# Antibody Fv variants against a ribonucleotide reductase stimulatory protein

The target is the ribonucleotide reductase stimulatory protein from Bacillaceae: MKILFDSRTGNVKRFTEKLPFECEQITESSCVDEPYVLLTYTTGFGDLSPRTRQFLESNHRWLVAVAASGNRIWGDRFARSADLIATMYHVPILHKFELSGTATDVAHFIQEVHSIDNTNAKLSTKVGSA

The starting Fv, numbered sequentially along each chain: VH: QVQLQESGPGLVKPSETLSLTCTVSGFLIKGRNWHWVRQAPGKGLEWLGVIDELEDTAYNTPFTSRLTISVDTSKNQFSLKLSSVTAADTAVYYCARDDDEYIVHWGQGTLVTVSS VL: EIVLTQSPDFQSVTPKEKVTITCRASQSVSSSLHWYQQKPDQSPKLLIKHATTLESGIPSRFSGSGSGTDFTLTINSLEAEDAATYYCQQSYTGLHTFGQGTKLEIK

Every structure and binding outcome described here is computed, not measured.

## CDR-H2 and CDR-L3

Trial 1 is VH A58G, and with it included, the binder is predicted to outbind the starting design, our initial reference. Ala58, in CDR-H2, rests against target Phe45 and Trp74. Glycine only grazes Trp74, but VH Val50 now packs against that ring, so removing the methyl group probably lets the tryptophan settle closer to the antibody. This variant becomes the reference.

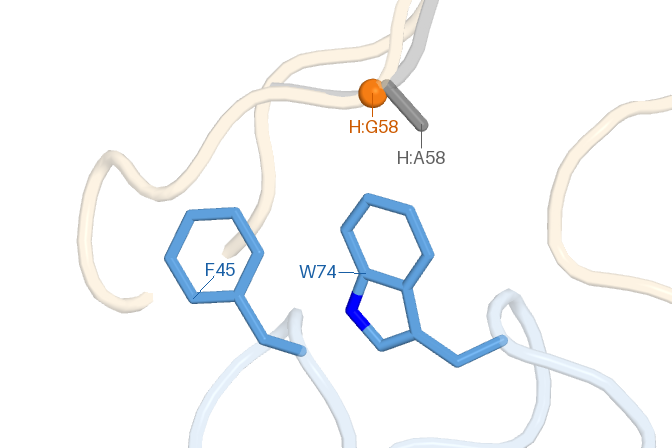
VH A58G beside target Phe45 and Trp74, with the old side chain in gray, the new residue in orange and target residues in blue. These views use one predicted model apiece and draw its polar contacts as dashes; some don't hold up in repeat predictions, and the text doesn't count them.

In trial 2, the VL S91F variant is modelled to engage the target far less strongly than the reference does. Ser91, in CDR-L3, makes glancing contact with target Gly75. With phenylalanine there, the Fv cannot be placed reliably, which suggests too little room for a ring. Serine stays.

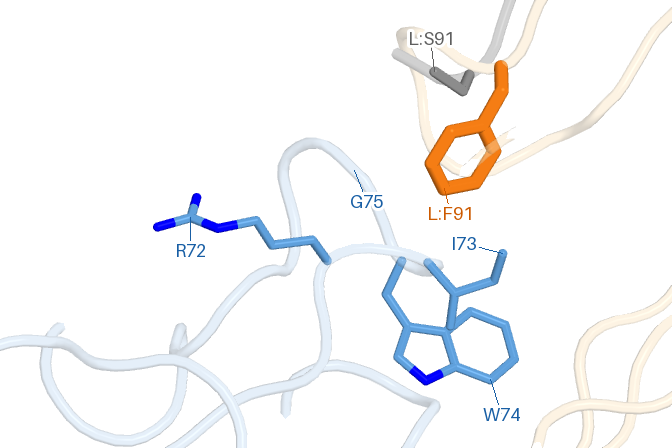
VL S91F with target Arg72, Ile73, Trp74 and Gly75.

For VH G58D, trial 3, the predicted affinity declines sharply. Gly58 lies at the edge of target Trp74, and the aspartate variant has no dependable binding mode. A carboxylate would bring both bulk and a charge that is costly to desolvate beside an aromatic ring. Glycine is kept.

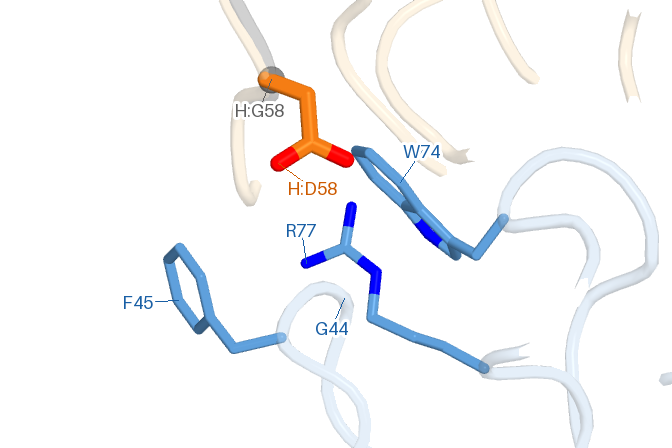
VH G58D laid onto the reference pose, with target Gly44, Phe45, Trp74 and Arg77.

The binder bearing VH E53A, trial 4, is expected to stick far worse than the reference. Glu53, in CDR-H2, hydrogen-bonds to target Asn71 and lies against both Asn71 and Leu99. Alanine has neither the reach nor the polar tip, which may be why no convincing complex emerges. Glutamate stays.

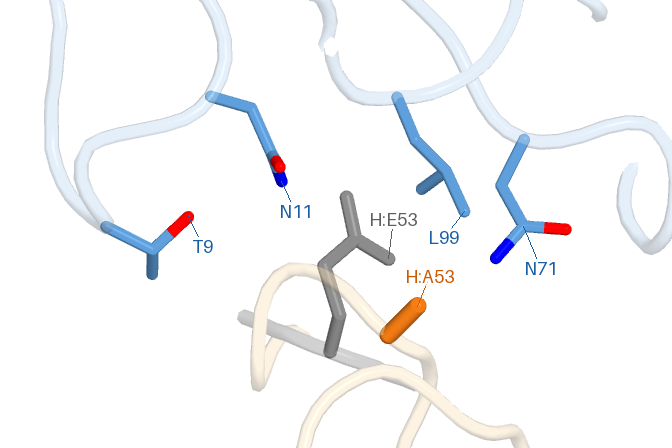
VH E53A with target Thr9, Asn11, Asn71 and Leu99.

## CDR-H1 and CDR-H3 around target Ile73

Checked in silico, VH H35M in trial 5 looks like a downgrade and is dropped. Histidine and methionine at this CDR-H1 position both pack against target Ile73. Elsewhere, VH Val50 reaches Ile73 and VH Asp56 gains a salt bridge to target Arg8, while VH Leu54 loses target Thr43. These mixed changes do not clearly explain the decline.

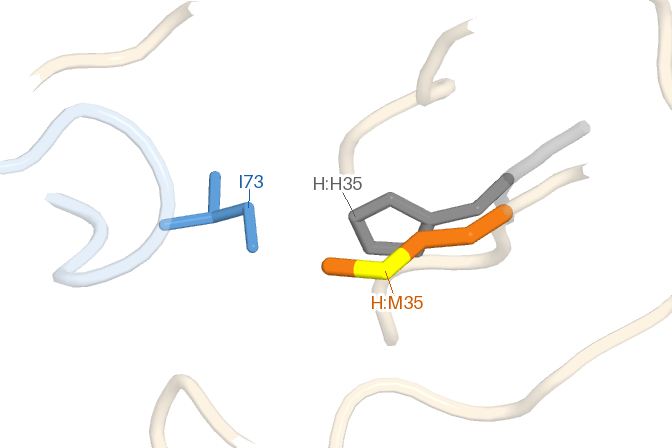
VH H35M beside target Ile73.

Trial 6 carries VH D98S, which outperforms the reference in predicted binding. Asp98, in CDR-H3, presses against target Ile73, whereas serine hardly reaches it. A carboxylate is a poor partner for a hydrocarbon side chain, so the gain plausibly comes from no longer burying a charge there. The reference is now VH A58G+D98S.

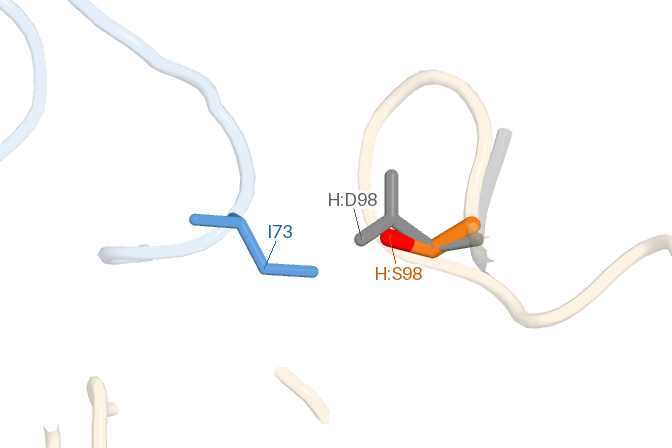
VH D98S beside target Ile73.

With VH D100V included, in trial 7, the binder is predicted to underperform the reference. Asp100, also in CDR-H3, lies against target Arg72, while valine only brushes target Ile73 and Glu98. VH Val50 picks up Ile73, but VH Glu101 ends up near the like-charged target Glu98. That repulsion, or a nonpolar side chain in charged surroundings, could account for the loss. The substitution is not kept.

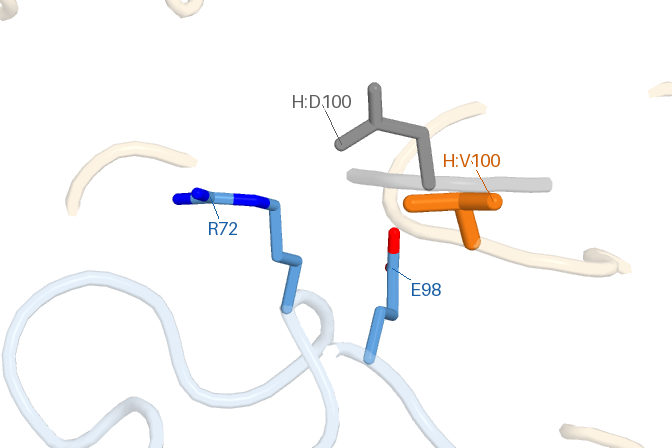
VH D100V with target Arg72 and Glu98.

## The VH loops along target Asn71 to Trp74

In trial 8, the VH D52N variant is computed to engage the target far less strongly than the reference does. Asp52, in CDR-H2, both packs against target Trp74 and hydrogen-bonds to it. Asparagine keeps the packing but loses the bond. As the two are almost the same size, the likely cause is chemical: an amide is a weaker acceptor for the indole NH than a carboxylate. Aspartate stays.

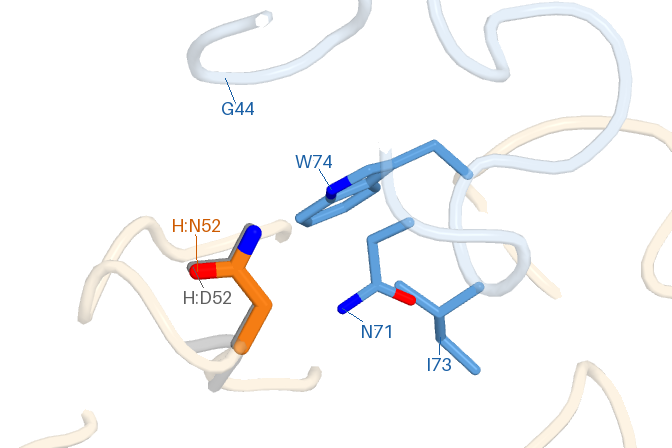
VH D52N with target Gly44, Asn71, Ile73 and Trp74.

For VH N33W, trial 9, the modelled affinity falls steeply. Asn33, in CDR-H1, hydrogen-bonds to target Asn71 while sitting against Ile73. The tryptophan variant yields no trustworthy placement, presumably because the large indole can neither fit the site nor reproduce that bond. Asparagine is retained.

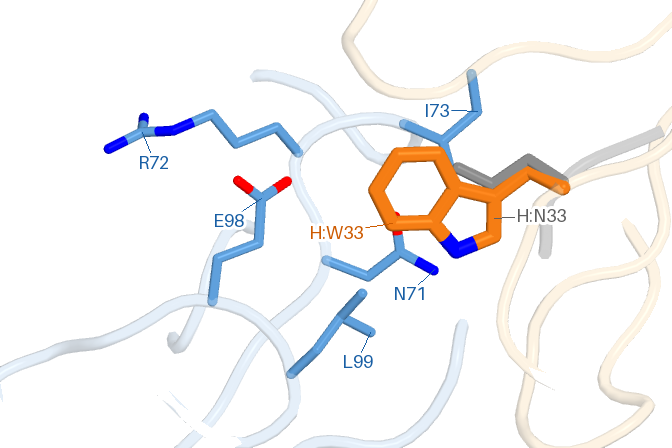
VH N33W with target Asn71, Arg72, Ile73, Glu98 and Leu99.

The binder bearing VH G58L, trial 10, is predicted to stick far worse than the reference. Leucine makes fuller contact with target Trp74 than glycine does, but VH Val50 loses its hold on the ring. The new contact seems to displace a more useful one, and glycine stays.

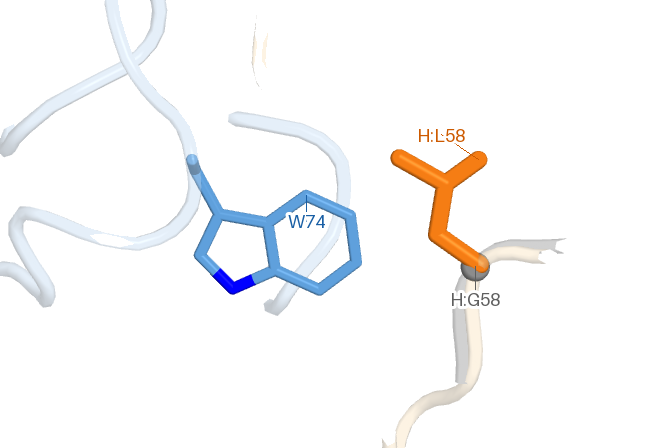
VH G58L beside target Trp74.

Checked in silico, VH D100S in trial 11 looks like an upgrade. Where aspartate leans on target Arg72, serine hydrogen-bonds to target Glu98. VH Val50 also gains target Ile73, but it does so in the losing valine variant too. The better explanation is probably the hydroxyl, which can donate a hydrogen bond to Glu98 as neither aspartate nor valine can. The reference becomes VH A58G+D98S+D100S.

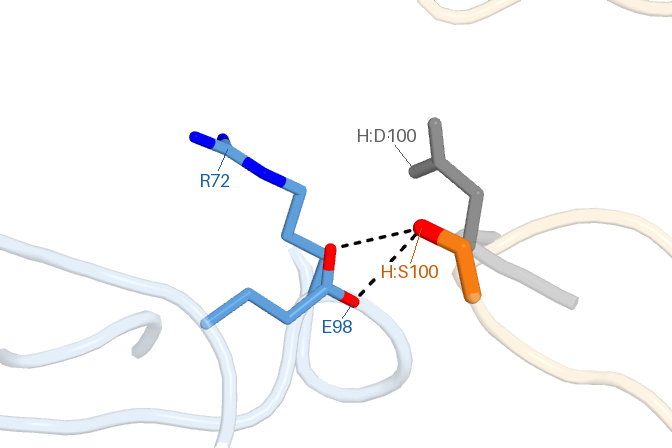
VH D100S with target Arg72 and Glu98.

Trial 12 carries VH H35Y, which falls far short of the reference in predicted binding. Tyrosine meets target Ile73 as histidine does, so the contacts alone give no reason. Since methionine also loses, the site may need the compact shape or polarity of the imidazole. Histidine stays.

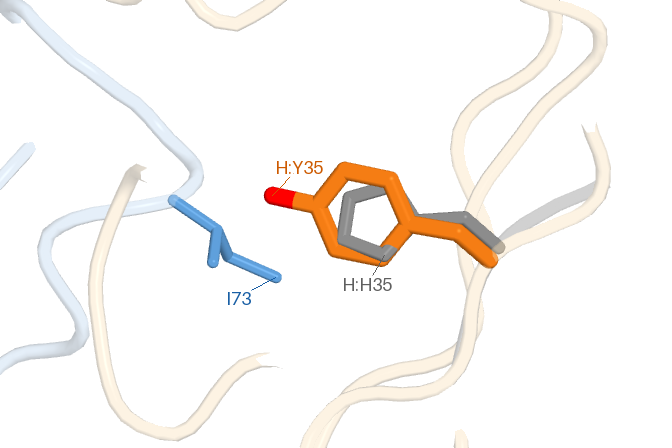
VH H35Y beside target Ile73.

With VH G58I included, in trial 13, the binder is expected to underperform the reference. In place of glycine's light touch on target Trp74, isoleucine packs against both Ile73 and Trp74. However, Trp74 loses its contact with VH Val50 and its main-chain hydrogen bond with VL Gly94. Again, a side chain here appears to unseat the tryptophan, and glycine is kept.

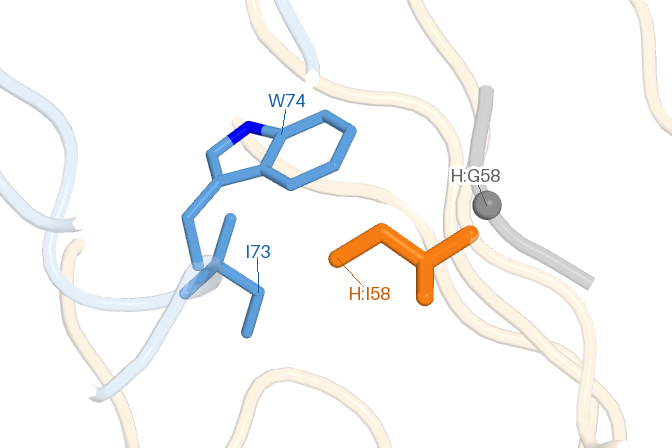
VH G58I with target Ile73 and Trp74.

## CDR-H2 near target Arg8, and the base of CDR-H3

In trial 14, the VH L54Q variant is modelled to engage the target about as strongly as the reference does. Leu54 hydrogen-bonds through its backbone to target Arg8 and nestles against Thr9, Tyr41 and Thr43. Glutamine hydrogen-bonds to Arg8 and the backbone of target Thr42, and packs against Arg8 and Thr9, while VH Asp56 gains a salt bridge to Arg8. The polar gains seem to offset the lost packing, and the reference keeps leucine.

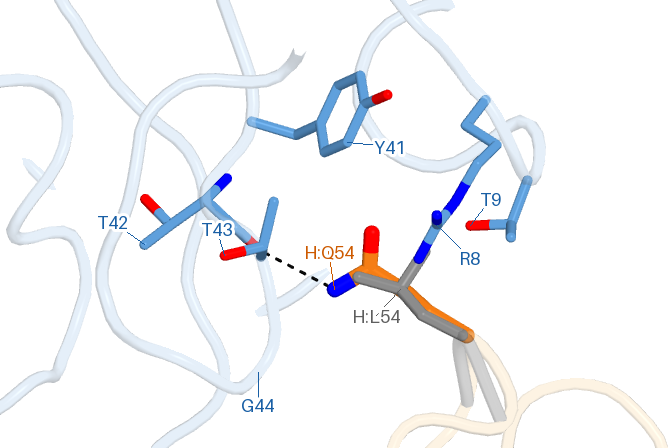
VH L54Q with target Arg8, Thr9 and Tyr41 to Gly44.

For VH S98L, trial 15, the predicted affinity declines sharply. Leucine packs against target Ile73, which serine only skims, but VH His35 loses its own contact with that residue. Together with the aspartate result, this suggests that size matters here, since even a hydrophobic side chain appears to crowd the site. Serine stays.

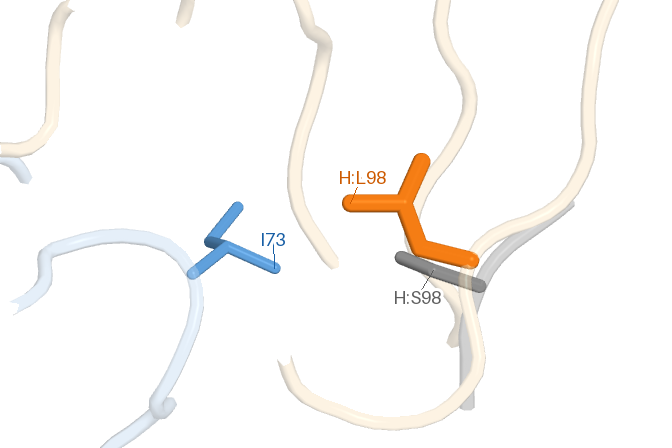
VH S98L beside target Ile73.

## The whole interface

The best design of the series is VH A58G+D98S+D100S. It has a confidently modelled interface and is predicted to bind far better than the start.

Its sequence: VH: QVQLQESGPGLVKPSETLSLTCTVSGFLIKGRNWHWVRQAPGKGLEWLGVIDELEDTGYNTPFTSRLTISVDTSKNQFSLKLSSVTAADTAVYYCARSDSEYIVHWGQGTLVTVSS VL: EIVLTQSPDFQSVTPKEKVTITCRASQSVSSSLHWYQQKPDQSPKLLIKHATTLESGIPSRFSGSGSGTDFTLTINSLEAEDAATYYCQQSYTGLHTFGQGTKLEIK

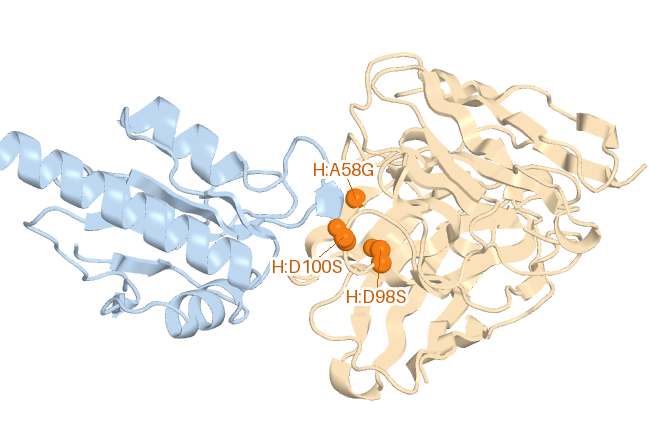
The final complex, with the target in pale blue, the binder in pale orange and the side chains that differ from the start as orange spheres.

The predictions favor a binder that cradles target Ile73 and Trp74 and surrounds them with hydrogen bonds. VH Asn33, His35 and Val50 enclose Ile73 together with VL His96, while VH Val50 and Asp52 hold Trp74. The preferred polar groups are a carboxylate at VH 52 for Trp74, asparagine at VH 33 and glutamate at VH 53 for target Asn71, and a small hydroxyl side chain at VH 100 for target Glu98. VL Tyr92, Gly94 and His96 add hydrogen bonds to the target backbone, though no trial tests them.

Beside this core, the predictions favor small, neutral residues: glycine at VH 58 and serine at VH 98 and VL 91. VH 54 is more tolerant, accepting either leucine's packing or glutamine's hydrogen bonds.

The models disfavor bulk or negative charge at VH 58 and 98, large aromatic rings at VH 33, VH 35 and VL 91, and the loss of polar groups at VH 35, 53 and 100. An added contact is best avoided when it costs target Ile73 or Trp74 an existing partner.